Designing a minibinder against a TfoX N-terminal domain-containing protein

The target is a bacterial TfoX N-terminal domain-containing protein.

Target sequence: MWEERLKIFDAIVAKCPRFERKGKSMIYTSANGHMFGLLNKAGEIGFRYSKEVQENYIKEFNSDYYKSYGAVMKGYVLIPSNMLTDLDKLAEYLNESYDYVMSLPPK

Starting binder sequence: SKELKKKIKKLLEKLPDMKKLGKKLDSYLDDGLEDLEVPEDEVLTDAVVKKVALAFVELLAEKRPDDPYIDKVAIDGEEWLENQ

This is the structural model for those sequences.
């Protein structure tokens, strides 16, 4: 399952020319010194936004906070499995996440 | 929180490679815990400290993507923590 989820994550990132996938055992995207896309060991994909946008997307997607080892990741939205078939839409959401972290103070 | 950071640091420093990081570990903890949402009213049981420490170790390698020593420390730390 994780290998299939990595293929999906890479397919999303392939539609996003402004950044690339990083990591070895922990798969992520980062820009401006901030992470914003994640694939955890359970195969769950999470995208980071402002607190307000995060809460709105959790409601819209009927989803939840994104967790790593049970710890909530600030600003991340769990991408539910039923959305994983629309890679173009997910690329739009990930590009929005990129725009968010580019608005933060650089690290 | 400050108490959470101290508990995680105490746990991780049982590993010699984590202890060798010295002040770098403090800096990494400050940065990594900034990315995690931990309720201030949550009781800091050993289980809570362990799960946040695992989340932190997962973030550790991300923050230093081209440092093979940090990759090793993170991999070894994750394996050790899972057995605690």
């Amino acid at each position: 399952m994780w290998e299939e989820r990595l293929k999906i994550f890479d397919a999303i990132v392939a539609k996003c020319p402004r950044f690339e996938r990083k990591g070895k055992s922990m798969i992520y995207t980062s820009a401006n010194g901030h992470m914003f896309g994640l694939l955890n060991k359970a195969g769950e994909i999470g995208f980071r936004y402002s607190k307000e946008v995060q809460e709105n997307y959790i409601k819209e997607f009927n989803s939840d906070y994104y967790k790593s080892y049970g710890a909530v990741m600030k600003g991340y939205v769990l991408i539910p499995s039923n959305m994983l078939t629309d890679l173009d839409k997910l690329a739009e959401y990930l590009n929005e996440s990129y725009d968010y972290v580019m608005s933060l103070p650089p690290k | 929180s400050k108490e959470l950071k101290k508990k995680i640091k105490k746990l991780l420093e049982k590993l010699p490679d984590m202890k060798k990081l010295g002040k770098k570990l403090d800096s990494y903890l400050d940065d990594g815990l900034e990315d995690l949402e931990v309720p201030e009213d949550e009781v800091l049981t050993d289980a809570v400290v362990k799960k946040v420490a695992l989340a932190f170790v997962e973030l550790l390698a991300e923050k230093r993507p081209d440092d093979p020593y940090i990759d090793k420390v993170a991999i070894d730390g994750e394996e050790w923590l899972e057995n605690q």

All structures and binding outcomes described here are computed predictions, not measurements.

1. Problem: Binder P65 sits in a loop, and its contacts are unknown because the starting design cannot be placed reliably on the target. What does P65->E do? Solution: Predicted binding is stronger, and this variant becomes the working design. E65 rests against target G23 and K24. Removing proline may free the loop to fit here, and an acidic side chain may suit the nearby lysine.

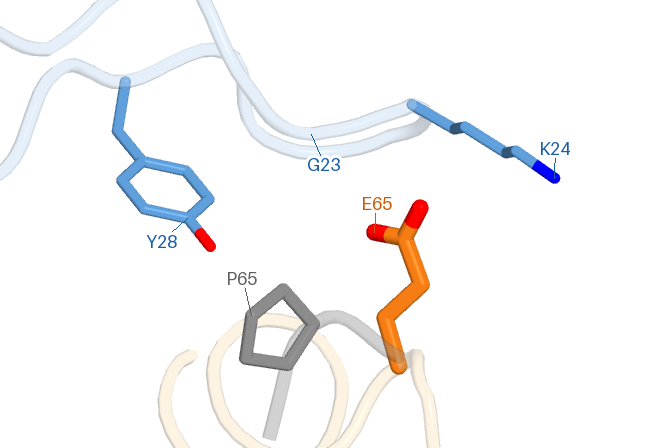
P65->E near target G23, K24 and Y28, with the old side chain in gray, the new one in orange and target residues in blue. Here and below, any dashes link polar atoms that lie close in one sampled model; some don't hold up in repeat predictions, and the text doesn't count them.

2. Problem: Binder D35, in helix 3, shares a backbone-to-backbone hydrogen bond with target K74. How does D35->V fare? Solution: Computed binding goes down, so D35 stays. The variant has no dependable placement on the target. Valine has the same backbone groups, but its branched, uncharged side chain may disturb the local shape or give up an attraction to the lysine.

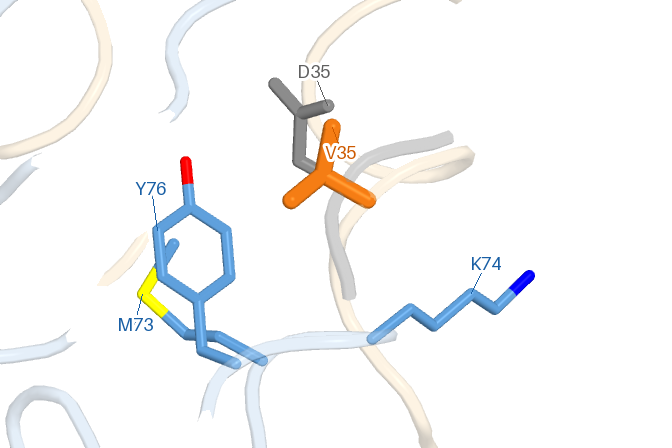
D35->V beside target M73, K74 and Y76.

3. Problem: Binder D31 in helix 3 forms a salt bridge with target K107. Binder E78 in helix 5 forms another with target K41, and both hydrogen-bonds to and lies against target Y69. What follows from D31->L + E78->R? Solution: Predicted binding is far weaker, and the pair is dropped. No reliable complex emerges. Removing two acidic partners of target lysines is a plausible cause, though the share of each mutation is unknown.

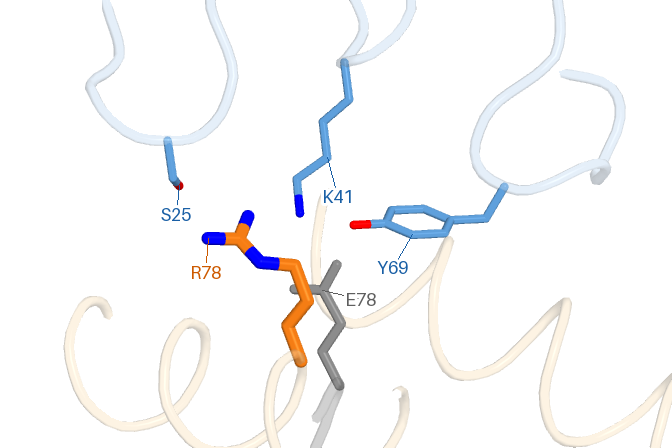
E78->R with target S25, K41 and Y69.

4. Problem: Binder E62, in helix 4, hydrogen-bonds to target S25 and the backbone of K24 and M26, and touches M26 and Y28. What happens with E62->A? Solution: Computed binding goes up sharply, and A62 joins the working design. Alanine still touches target M26 and Y28, and its backbone now hydrogen-bonds to Y28. A small side chain probably lets the helix settle more comfortably, whereas glutamate's hydrogen bonds may not repay the cost of taking its charge out of water.

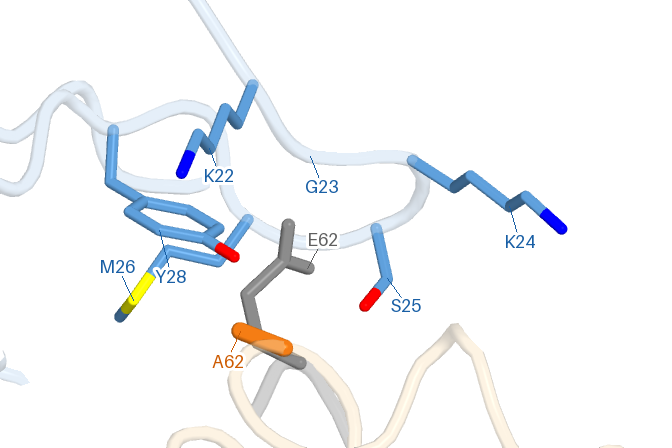
E62->A among target K22, G23, K24, S25, M26 and Y28.

5. Problem: Binder L54, in helix 4, leans on target Y69. Does the isomer swap L54->I matter? Solution: Predicted binding is much weaker, so leucine stays. I54 still meets Y69, and binder E58 gains a salt bridge to target K41, but binder E82 loses its packing against Y69. Branching closer to the backbone may upset the fit of several side chains around this tyrosine.

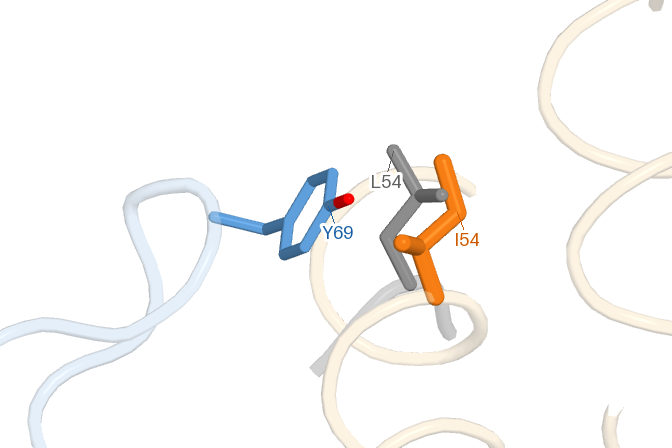
L54->I next to target Y69.

6. Problem: Binder A55, in helix 4, only grazes target S68, Y69 and A71. What is the effect of A55->K? Solution: Computed binding goes down steeply, and the mutation is discarded. The binder no longer has a well-defined position on the target. Light contact need not mean spare room: alanine probably occupies a space too tight for a long, charged side chain.

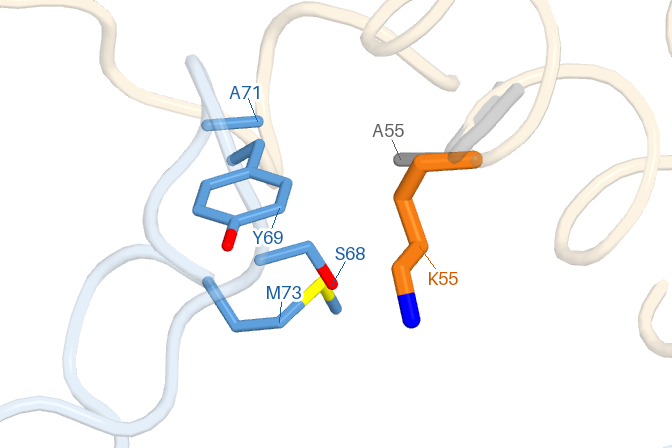
A55->K facing target S68, Y69, A71 and M73.

7. Problem: In helix 4, binder K51 touches target G70 and binder L54 touches target Y69. Binder E65 contacts target G23 and hydrogen-bonds to the K24 backbone. How does K51->G + L54->M + E65->Q compare? Solution: Predicted binding is far weaker, and the working design stands. G51 only brushes target S68 and Y69, M54 stays against Y69, and Q65 hydrogen-bonds to target Y28 and the G23 backbone. Binder A62 gains contact with target M35, but binder E78 and E82 lose their packing on Y69. Glycine may loosen the helix, or methionine may disturb the tyrosine's surroundings; this step cannot separate the mutations.

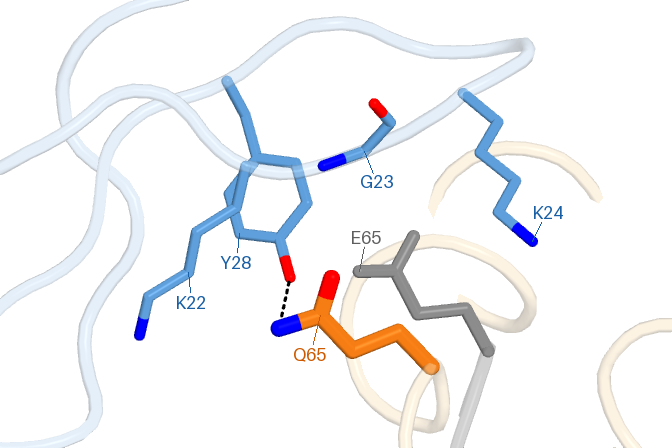
E65->Q near target K22, G23, K24 and Y28.

8. Problem: Binder loop residue E37 forms a salt bridge with target K51, pairs its backbone with V72, and touches V72 and K74. Binder L59, in helix 4, contacts target M26, M35 and M73. What comes of E37->D + L59->I? Solution: Computed binding goes up, and both mutations are carried forward. D37 keeps the glutamate's interactions, while I59 touches M35 and M73 but no longer M26. The contacts do not explain the gain, and neither mutation can be credited alone.

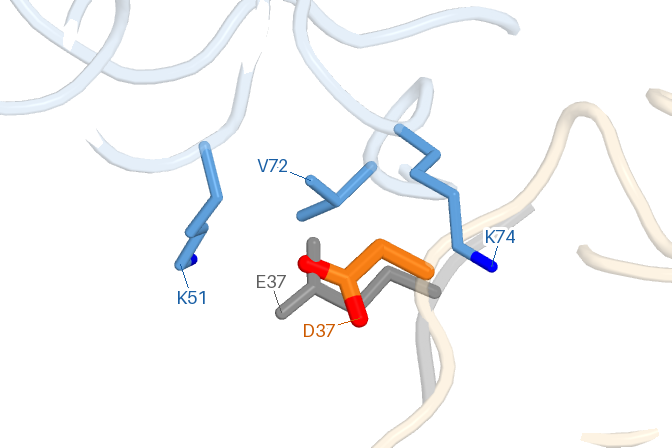
E37->D with target K51, V72 and K74.

9. Problem: Binder D37 engages target K51, V72 and K74. In helix 5, binder D71 has no lasting target contact, and binder E82 touches and hydrogen-bonds to target Y69. Where does D37->E + D71->Y + E82->L lead? Solution: Predicted binding is about the same, so the working design is retained. E37 keeps the same partners, Y71 reaches target K24, and L82 touches Y69 without the hydrogen bond. Binder E65 also gains a hydrogen bond to the target K24 backbone. The effects may be individually small, or they may cancel.

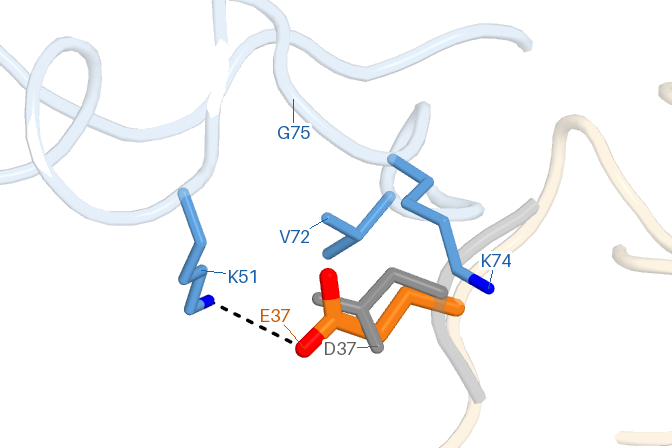
D37->E beside target K51, V72, K74 and G75.

10. Problem: Binder E34, in helix 3, forms a salt bridge with target K107. Binder A62 sits against target M26 and Y28, and binder E65 now only skims target K22, G23, K24 and Y28. What does E34->G + A62->E + E65->W do? Solution: Computed binding goes down a long way, and none of these is kept. G34 loses the salt bridge, W65 hardly reaches Y28, and E62 hydrogen-bonds to target K24 and S25. Binder E78 and E82 lose their packing against target Y69. Step 4 makes the restored E62 a likely contributor, though the other mutations may add to the loss.

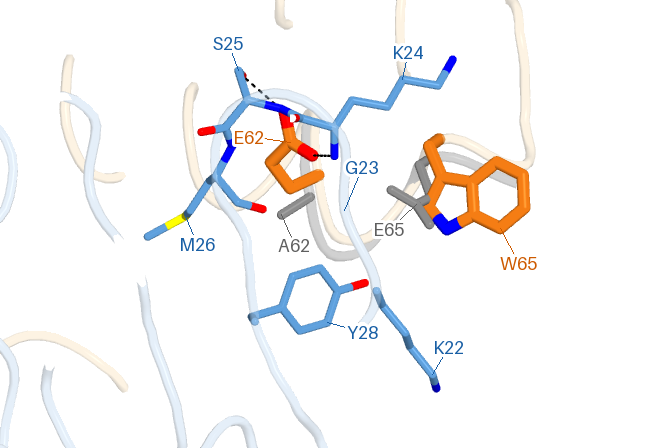
A62->E + E65->W among target K22, G23, K24, S25, M26 and Y28.

11. Problem: Binder L54 lies against the ring of target Y69. How does an aromatic replacement, L54->F, perform? Solution: Predicted binding is much weaker, and L54 remains. F54 touches Y69, but binder E78 and E82 stop packing there, and E82 also loses its hydrogen bond. As with isoleucine, keeping the contact is not enough. Leucine's particular shape seems to let its neighbors share the tyrosine.

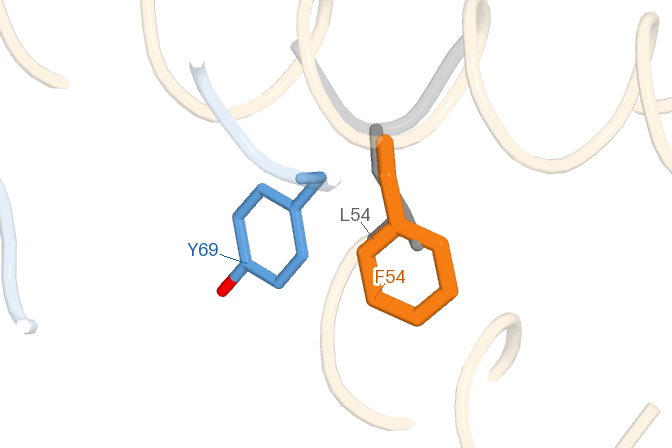
L54->F against target Y69.

12. Problem: Binder E82 both touches and hydrogen-bonds to target Y69. What does E82->L do by itself? Solution: Computed binding is essentially unchanged, and the working design keeps E82. Leucine preserves the packing without the hydrogen bond, which suggests that this bond adds little or that nonpolar contact makes up for it.

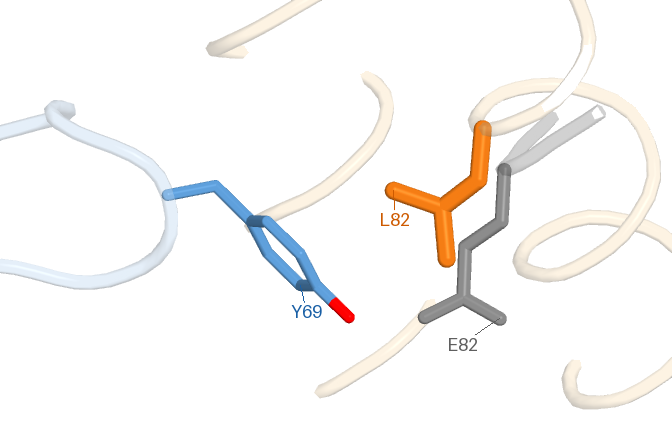
E82->L next to target Y69.

13. Problem: Binder E78 has a salt bridge to target K41, plus a hydrogen bond and packing with target Y69. What results from the charge reversal E78->K? Solution: Predicted binding is weaker, so glutamate stays. K78 still lies against Y69 but makes neither polar interaction. Binder A55 gains contact with target S68, while binder E58 loses its hydrogen bond to that serine. A positive charge is probably a poor neighbor for target K41.

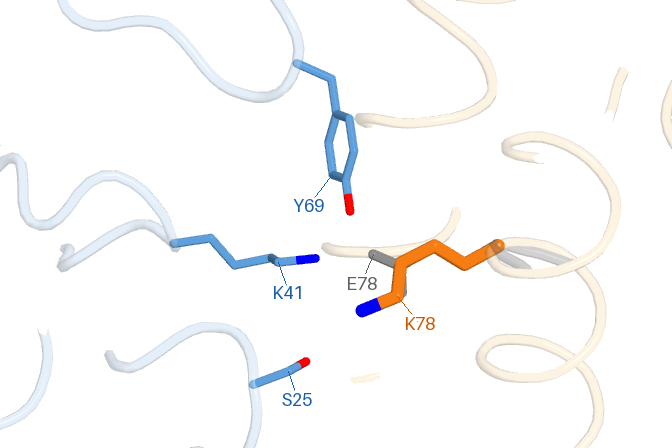
E78->K with target S25, K41 and Y69.

14. Problem: Binder E34 pairs with target K107, binder L54 touches target Y69, and binder E65 lightly meets target K22, G23, K24 and Y28. How does E34->R + L54->V + E65->L turn out? Solution: Computed binding goes down heavily, and the set is rejected. There is no trustworthy placement from which to read contacts. Arginine may repel K107, and valine branches like the isoleucine of step 5, but no single cause is isolated.

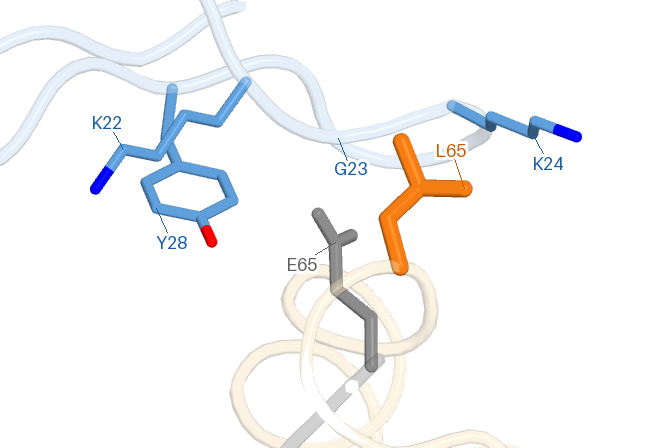
E65->L near target K22, G23, K24 and Y28.

15. Problem: Binder E78 spans target K41 and Y69. What happens with E78->D, which keeps the charge on a shorter side chain? Solution: Predicted binding is far weaker, and E78 is retained. D78 keeps the salt bridge and hydrogen bond but no longer packs against Y69, while binder E82 gains a salt bridge to K41. Together with step 13, this suggests that position 78 needs both a negative charge and enough length to lie along the ring.

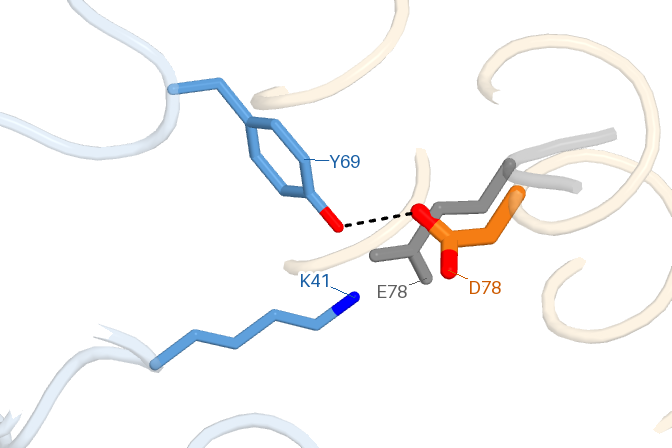
E78->D beside target K41 and Y69.

16. Problem: Binder V52, in helix 4, makes only faint contact with target A71. Binder D71 has no steady partner, and binder E82 touches and hydrogen-bonds to target Y69. What is the effect of V52->Y + D71->Y + E82->L? Solution: Computed binding goes up, and all three enter the working design. Y52 rests on target A71, Y71 on target K24 and S25, and L82 on Y69. Binder E34 adds a backbone hydrogen bond to target K74 and binder K51 reaches target A71, while binder L36 loses contact with target M73. The tyrosines plausibly broaden the interface. Steps 9 and 12 point toward Y52, but step 9 also changes position 37, so the credit is uncertain.

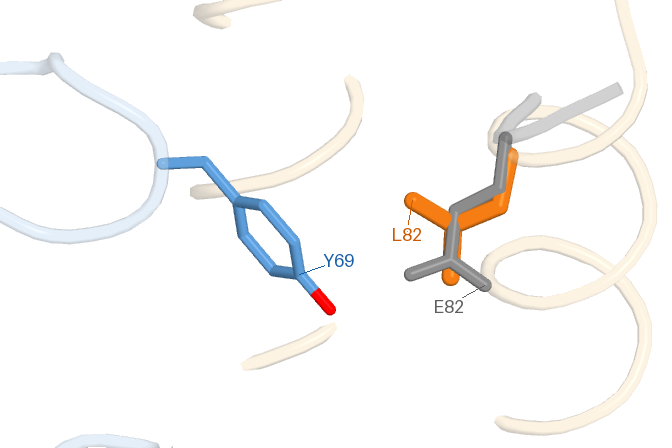
E82->L alongside target Y69.

17. Problem: Binder E65 now hydrogen-bonds with target K24 and Y28 and lies against Y28. How does E65->Y compare? Solution: Predicted binding holds about level, and E65 stays. Y65 spreads over target K22, G23, K24 and Y28 without those hydrogen bonds. Binder A55 gains contact with target S68, and binder E58 loses its salt bridge to target K41. Wider packing may offset the lost polar interactions.

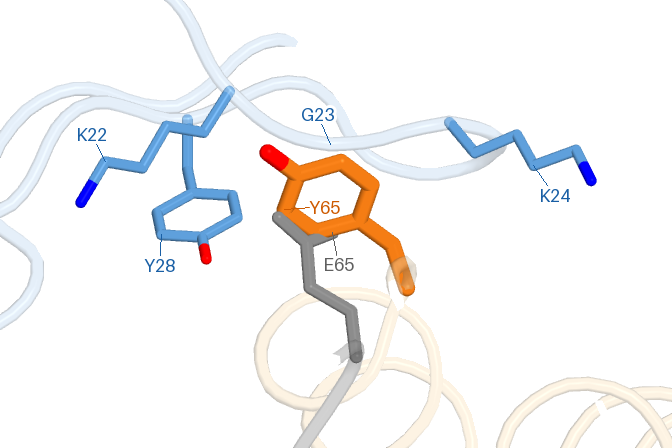
E65->Y among target K22, G23, K24 and Y28.

18. Problem: Binder E34 has a salt bridge to target K107 and a backbone hydrogen bond to target K74, while binder E65 bonds with target K24 and Y28. What does E34->D + E65->A do? Solution: Computed binding hardly moves, and the working design is unchanged. D34 keeps both interactions and adds a salt bridge to K74, while A65 touches target G23 and K24. Binder A55 again gains target S68, and binder E58 loses its bridge to target K41. Either acid seems acceptable at 34, and 65 appears tolerant, although opposing effects could be hidden.

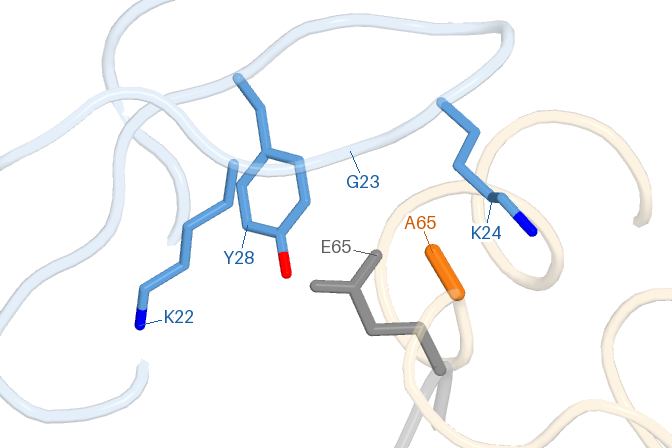
E65->A near target K22, G23, K24 and Y28.

The best design overall is the one from step 16, with predicted binding far stronger than that of the start and a confidently modelled interface. It carries E37->D + V52->Y + L59->I + E62->A + P65->E + D71->Y + E82->L.

Final binder sequence: SKELKKKIKKLLEKLPDMKKLGKKLDSYLDDGLEDLDVPEDEVLTDAVVKKYALAFVEILAAKREDDPYIYKVAIDGEEWLLNQ

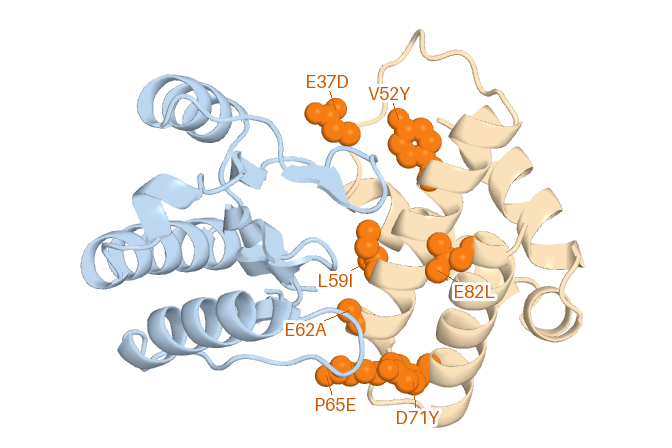
The whole final complex, with the target in pale blue, the binder in pale orange and the side chains that differ from the start as orange spheres.

The predictions favor a binder that meets this target's lysines with acidic side chains. Binder D31 and E34 pair with target K107, binder D37 with target K51, and binder E58 and E78 with target K41. Binder D35 and D37 also make backbone hydrogen bonds to target K74 and V72, respectively.

Around target Y69, they favor particular shapes: leucine at binder position 54 and glutamate at 78, with either glutamate or leucine at 82. Alanine is preferred at binder positions 55 and 62, where helix 4 appears to run close to the target. The best design also sets binder I59 against target M35 and M73, binder Y52 against target A71, and binder Y71 against target K24 and S25, though these choices are supported only in combination. Binder position 65 does better with glutamate than with proline and also appears to accept tyrosine or alanine.

The changes to avoid in the binder, as modelled, are isoleucine or phenylalanine at 54, lysine at 55, glutamate at 62, valine at 35, and a shorter or positively charged side chain at 78. Removing the acids at 31 or 34 also looks risky, although that evidence comes only from combined mutations.